Mutating an antibody Fv against a bacterial Ig-like domain-containing protein

Our target is a bacterial Ig-like domain-containing protein: MASCKVYVNVMAEFTKDGRLLPRSFIWKDGQVYEIQRVTDVRRAASLKAGGVGIRYTCIVNGRESHLFYEDNNMWFVEER

Our starting Fv, numbered sequentially along each chain, is: VH: EVQLVQSGAEVKKPGASVKVSCKASGYTFTDYSMHWVRQAPGQGLEWIGGIDPEDGEAFYRRKFQGRVTMTADTSTSTVYMELSSLRSEDTAVYYCARVRGPDDLYFGYWGQGTLVTVSS VL: DVQVTQSPSSLSASVGDRVTITCRSSQSLTMAGIFTFLSWYLHKPGKAPQLLIYEASKRASGVPDRFSGSGSGTDFTLTISSLQPEDFATYYCQQDRRLPLTFGQGTKVEIK

Here is the predicted structure of the unmutated complex.
Amino acid sequence: MASCKVYVNVMAEFTKDGRLLPRSFIWKDGQVYEIQRVTDVRRAASLKAGGVGIRYTCIVNGRESHLFYEDNNMWFVEER
Amino acid sequence: EVQLVQSGAEVKKPGASVKVSCKASGYTFTDYSMHWVRQAPGQGLEWIGGIDPEDGEAFYRRKFQGRVTMTADTSTSTVYMELSSLRSEDTAVYYCARVRGPDDLYFGYWGQGTLVTVSS
Amino acid sequence: DVQVTQSPSSLSASVGDRVTITCRSSQSLTMAGIFTFLSWYLHKPGKAPQLLIYEASKRASGVPDRFSGSGSGTDFTLTISSLQPEDFATYYCQQDRRLPLTFGQGTKVEIK
Repeated sequence: MASCKVYVNVMAEFTKDGRLLPRSFIWKDGQVYEIQRVTDVRRAASLKAGGVGIRYTCIVNGRESHLFYEDNNMWFVEER
Repeated sequence: EVQLVQSGAEVKKPGASVKVSCKASGYTFTDYSMHWVRQAPGQGLEWIGGIDPEDGEAFYRRKFQGRVTMTADTSTSTVYMELSSLRSEDTAVYYCARVRGPDDLYFGYWGQGTLVTVSS
Repeated sequence: DVQVTQSPSSLSASVGDRVTITCRSSQSLTMAGIFTFLSWYLHKPGKAPQLLIYEASKRASGVPDRFSGSGSGTDFTLTISSLQPEDFATYYCQQDRRLPLTFGQGTKVEIK
């Protein structure tokens, strides 16, 4: 099944050691979801996305979620 | 061991179509996108497009849109590229190439290449 | 589209020479300060291309340590520290930040 991008507003931290880490996001329901921790950060390129993003594996409400960062400073979640 | 084995060389006339196959082995076929890259005589490498074999969705470079079709057959672990309305400038070696990892769009594994010659 | 351009188009060198090839991109290939979207290939006539360097600086499996990659943003370099007879080939850079995937025009390294 095809996934689609859902663009979200993200509060992110630019750390003093040069990392970019998301801290919370506003889902399409208008609610703020706090990111309890980031467990993985990697390049994630896909044909469906038309190229590359950075995938953050996040723990949100005790569940694993993927949050994607694009080169235009936009952030999205994939919804199936 | 990852292997990509392509079908043999083709000689075609202008206006015809060619279908090149790429049989994959040594890995989980549906976990990695497969791409086609060609090199015409005296030219560099040119990406044609790629396919996600999990759902069969393909993406093509604009100049090939409308002339190329990529398909995947999961039962035989084979990807096909068909190029129609052939012209002499389509004479090239065509490579299938698999991405290194599932989240990459650069190529760690390549087929041996298939020469397609288009001449009157 | 993201264009990548190599320099030089060709060069002549002897076994043992240090060889440097550059690749320049029309758009930045670095994201989040540290992730890069540039790879290098070696290509000999009659053979398939071979991945040498991925993510600007990481050597692919089985690639000798005389090959190294560096750079960020729009400017990238492939260096061969001591050229060997098997290194006479054409080298390509490739970006994977955006579709369409694009290759540099190639740099042919020839025996002097």

Every structure and binding effect we discuss is inferred by computation, and none is measured.

We begin with VL M31G, F37L and D96T, and predicted affinity decreases sharply. Originally, VL M31 rests against target I54, Y69, E70 and D71, VL F37 meets target R43 and V52, and VL D96 forms a salt bridge with R43. The model cannot place the variant reliably. Lost packing or charge may be responsible, and we keep the starting design as the incumbent.

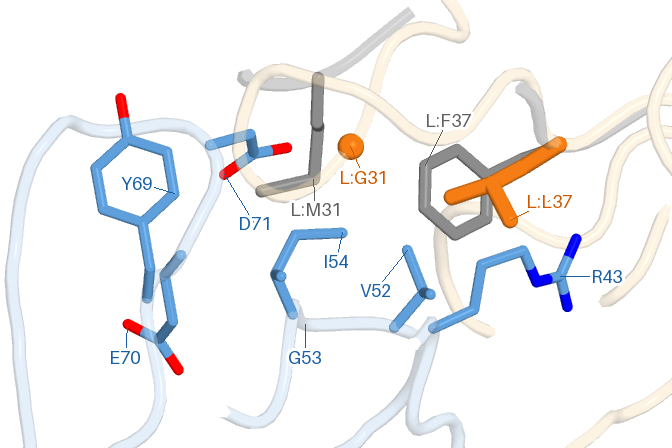
VL M31G and F37L laid onto the earlier pose near target R43, I54 and Y69, with old side chains gray, new ones orange and target residues blue. Each close-up shows one of several predicted models, with close polar atoms joined by dashes; the text counts only contacts that most of the models share.

Step two combines VH D103E with VL A32L and F37L, and ranks about level with the incumbent. The longer glutamate keeps the aspartate's contacts and reaches target R55 for a salt bridge. VL L32 packs against target L20, I54 and Y69, where alanine made little contact, but VL M31 loses Y69. Extra contacts need not bring a gain, and we keep none of these mutations.

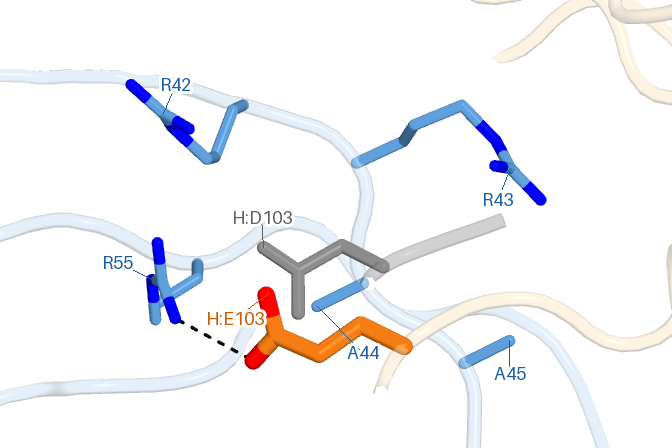
VH D103E with target A44, A45 and R55.

Pairing VH I51R with VL F37L also leaves predicted affinity about unchanged. Either residue at VH 51 only grazes target L47. VL L37 keeps target R43 but loses V52. Elsewhere, VL A32 gains a backbone hydrogen bond to target L20, while VH D104 loses its salt bridge to target R43. Such shifts may cancel, and the incumbent stays.

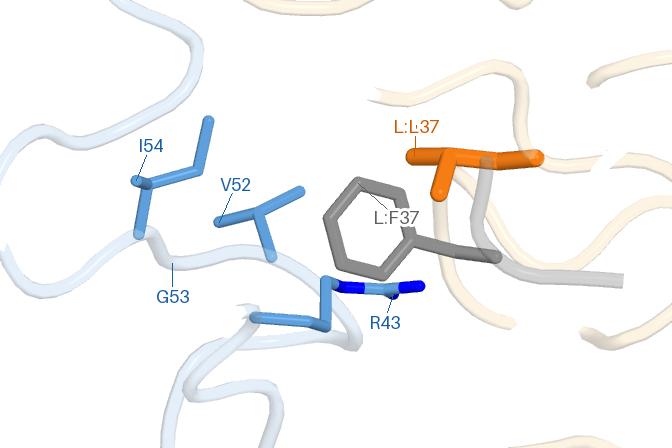
VL F37L with target R43 and V52.

With VL I34E, D96G and R98E, the Fv is less likely to bind, by the model. VL I34 has no steady contact, but VL D96 and R98 pair with target R43 and D71. No dependable pose emerges, so we can only infer that removing one charge pair and making the other repulsive is costly.

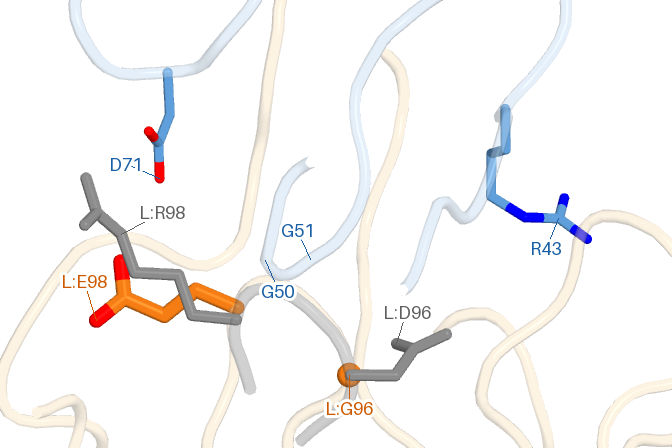
VL R98E and D96G with target R43 and D71.

Step five, VL M31Y, F35W and R97K, underperforms in silico. VL M31 and F35 both lean on target I54, while VL R97 pairs with target D71. The bigger rings may crowd the surface around I54, though the variant's placement is uncertain.

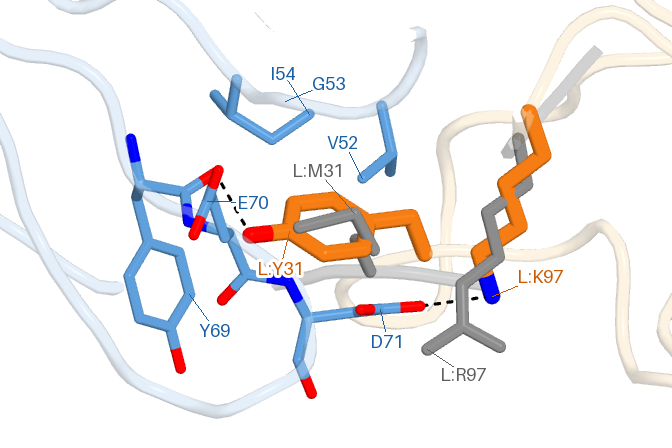
VL M31Y and R97K with target I54, Y69 and D71.

Next come VH D104F and VL L99Y, which together rank far lower. Phenylalanine cannot reproduce the aspartate's salt bridge to target R43. VL L99 nestles against target L47 and G50, with a backbone hydrogen bond to the glycine, and tyrosine may be too bulky there. Without a trustworthy pose, that remains a guess.

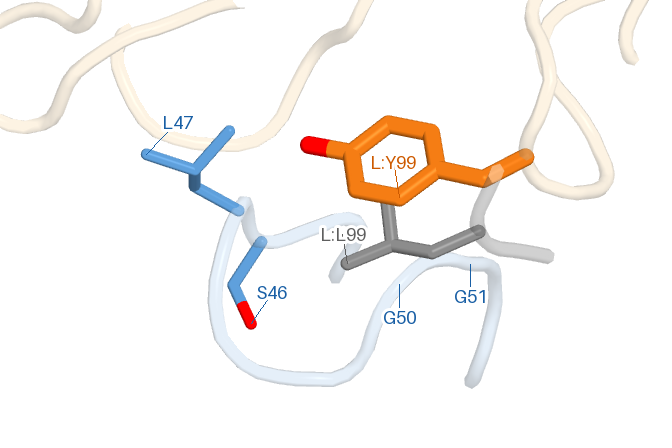
VL L99Y with target L47 and G50.

Step seven brings VH D103N and D104S with VL R97L, and the ranking hardly moves. The VH mutations give up a backbone hydrogen bond to target A45 and a salt bridge to target R43. VL L97 loses the charge pairing with target D71 but retains the backbone bond to target V52. Those two salt bridges therefore look dispensable. We stay with the starting design.

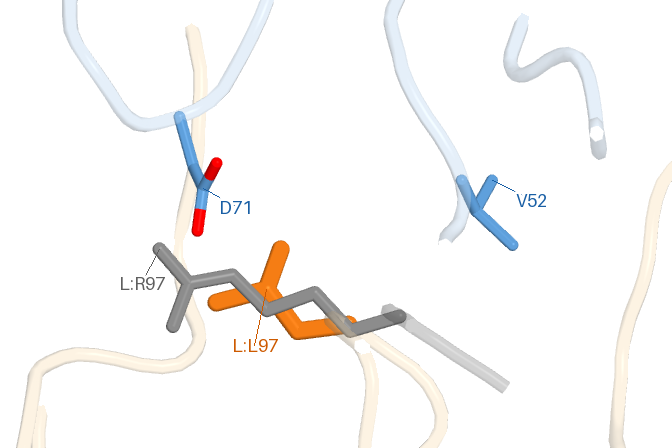
VL R97L with target V52 and D71.

VH D55Q with L105H is predicted to diminish binding greatly. VH D55 only brushes target K48, whereas VH L105 sits among target A45, L47 and G51. A rigid, polar ring may fit that loop poorly, but the model settles on no clear pose, and neither mutation is tested alone.

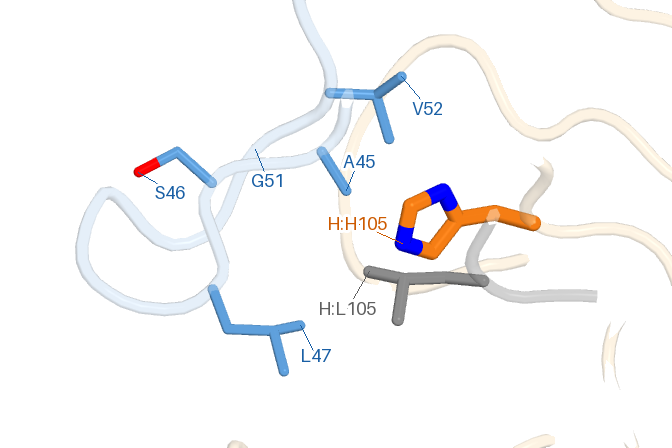
VH L105H with target A45, L47 and G51.

In step nine we make VL M31V, F35L and R97Y, and predicted affinity increases. VL V31 keeps target I54 and Y69 while releasing E70 and D71. VL L35 keeps target V41, R42 and I54 while releasing R43. VL Y97 exchanges the salt bridge to target D71 for packing on V52, and VL I34 now reaches target R19 and V41. Smaller aliphatic side chains may let CDR-L1 settle onto this largely hydrophobic patch. All three mutations enter the new incumbent.

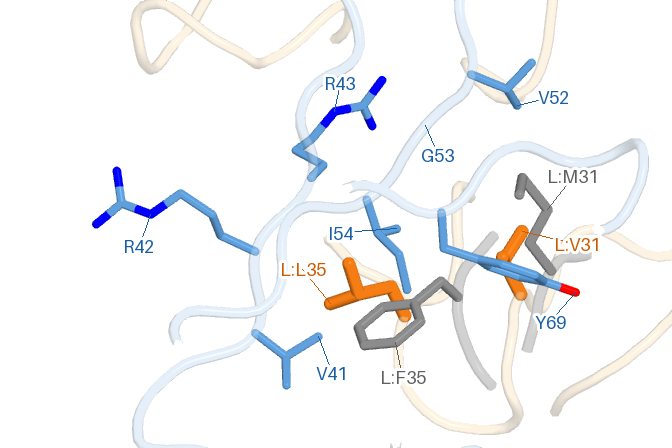
VL F35L and M31V with target V41, R42, I54 and Y69.

On that background, VH L105F with VL L35V and R98K performs about equally in silico. The phenylalanine trades target A45 and G51 for R43, the valine keeps the leucine's partners, and the lysine drops the salt bridge to target D71. Backbone bonds to target V52 and G50 also disappear. The contacts do not explain why this costs so little, and the incumbent stands.

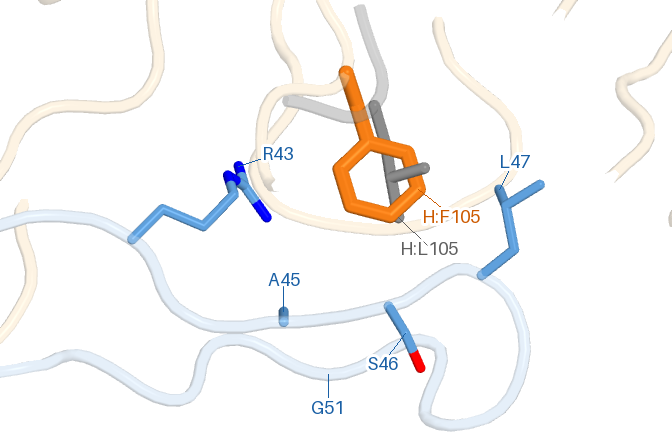
VH L105F with target R43, S46 and L47.

Step eleven, VH I51R with L105D, outperforms the incumbent in silico. Where leucine offered only packing, aspartate forms a salt bridge with target R43 and a hydrogen bond to the backbone of target L47. VH R51 makes no lasting contact, and VH S33, H35 and F59 let go of L47. The new polar bonds plausibly outweigh that loss, though the arginine could act indirectly. We carry both forward.

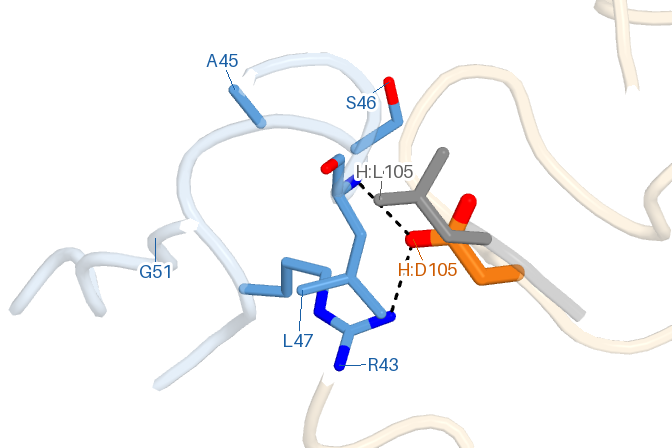
VH L105D with target R43, S46 and L47.

Adding VL A32W, L99M and L101Y makes binding much less likely, by the model. In the incumbent, VL A32 bonds backbone to backbone with target L20, VL L99 touches target L47, and VL L101 skims it. The variant has no reliable pose, but large rings could obstruct these close approaches.

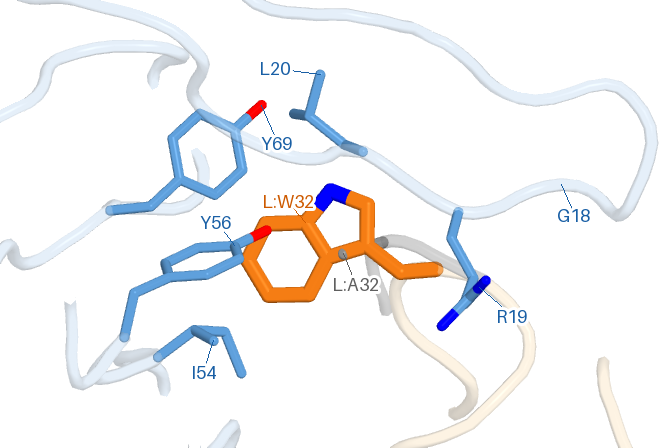
VL A32W with target G18, R19 and L20.

Now we try VH D52H and F59W with VL A32D, and the design ranks far lower. VH D52 and F59 both contact target K48, the aspartate through a salt bridge that histidine would forfeit. VL D32 could also bring a charge against hydrophobic target L20 and I54. Both ideas are tentative, since the placement is unresolved.

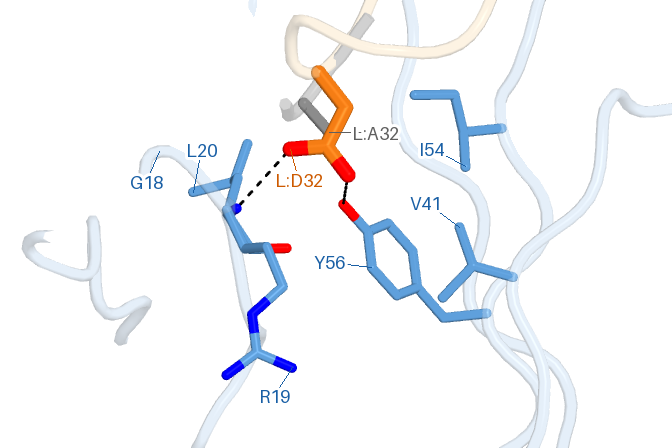
VL A32D with target L20, I54 and Y56.

Step fourteen, VH G101T and D105L with VL F37L, is predicted to boost binding greatly. The restored leucine gives up the aspartate's polar bonds and packs against target A45, L47 and G51. VH F59 regains target L47, and VH D103 its backbone bond to target A45. VL 37 still touches target R43, which loses its salt bridge with VL D96 and gains a hydrogen bond from the backbone of VL Y97. VH 101 has no steady contact before or after, so threonine might act through loop shape. Since leucine was also present in the design displaced at step eleven, its value may depend on its neighbours. We keep all three mutations.

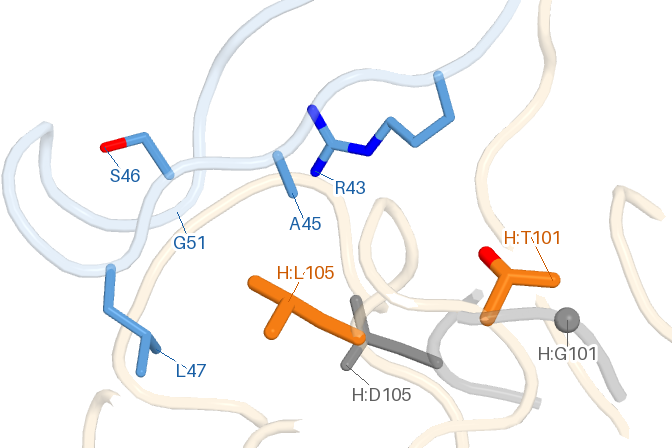
VH D105L and G101T with target R43, A45, L47 and G51.

With VH S33R and D103I plus VL V31Y, predicted affinity decreases steeply. VH S33 lies at the edge of target L47, VH D103 holds target A44 and A45, and VL V31 fits against target I54 and Y69. The model offers no firm pose. Crowding is plausible, as in step five, and the incumbent remains.

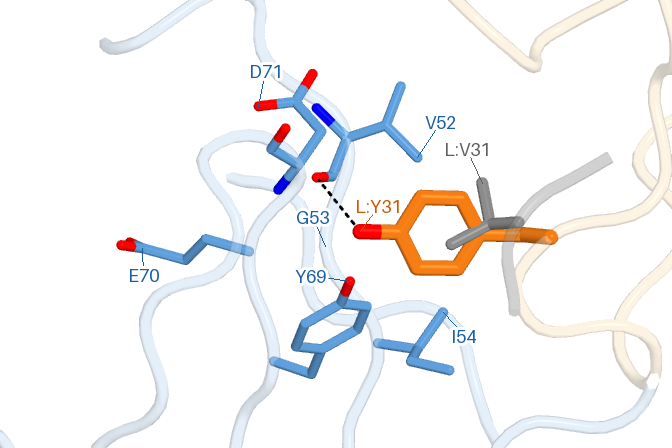
VL V31Y with target I54 and Y69.

The best design is thus the one from step fourteen, ranking far higher than the start. It carries VH I51R and G101T with VL M31V, F35L, F37L and R97Y: VH: EVQLVQSGAEVKKPGASVKVSCKASGYTFTDYSMHWVRQAPGQGLEWIGGRDPEDGEAFYRRKFQGRVTMTADTSTSTVYMELSSLRSEDTAVYYCARVRTPDDLYFGYWGQGTLVTVSS VL: DVQVTQSPSSLSASVGDRVTITCRSSQSLTVAGILTLLSWYLHKPGKAPQLLIYEASKRASGVPDRFSGSGSGTDFTLTISSLQPEDFATYYCQQDYRLPLTFGQGTKVEIK

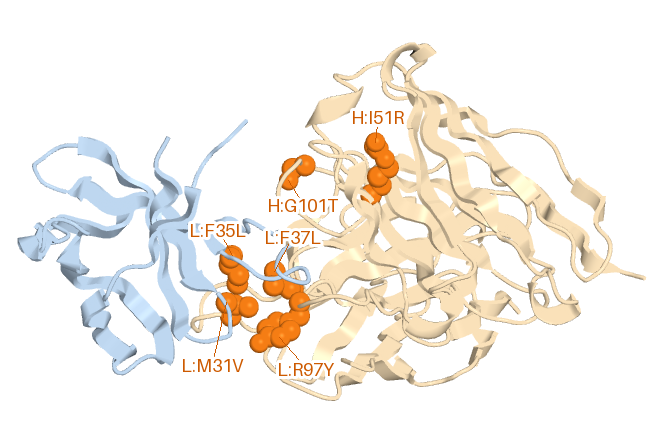
The final complex, with the target pale blue, the binder pale orange and side chains that differ from the start as orange spheres.

So what does this target want? Remembering that the mutations always come in groups, we can say the predictions favor compact aliphatic side chains at VL 31 and 35, against target V41, I54 and Y69. They favor leucines at VH 105 and VL 99 along the target loop around L47, although VH 105 also accommodates aspartate or phenylalanine. Backbone hydrogen bonds from VH D103, VL A32 and VL L99 reach target A45, L20 and G50. Acidic VH D52, D55 and E57 surround target K48, with VH F59 packed alongside, and VL R98 pairs with target D71. Target R43 is held by VL L37 and the backbones of VL D96 and Y97, apparently without needing a salt bridge.

The predictions disfavor combinations that put large aromatics at VL 31, 32 or 99, place histidine at VH 105, or remove the acid at VH 52 or VL 96. Overall, they appear to favor a close fit over simply adding bulk or charge pairs.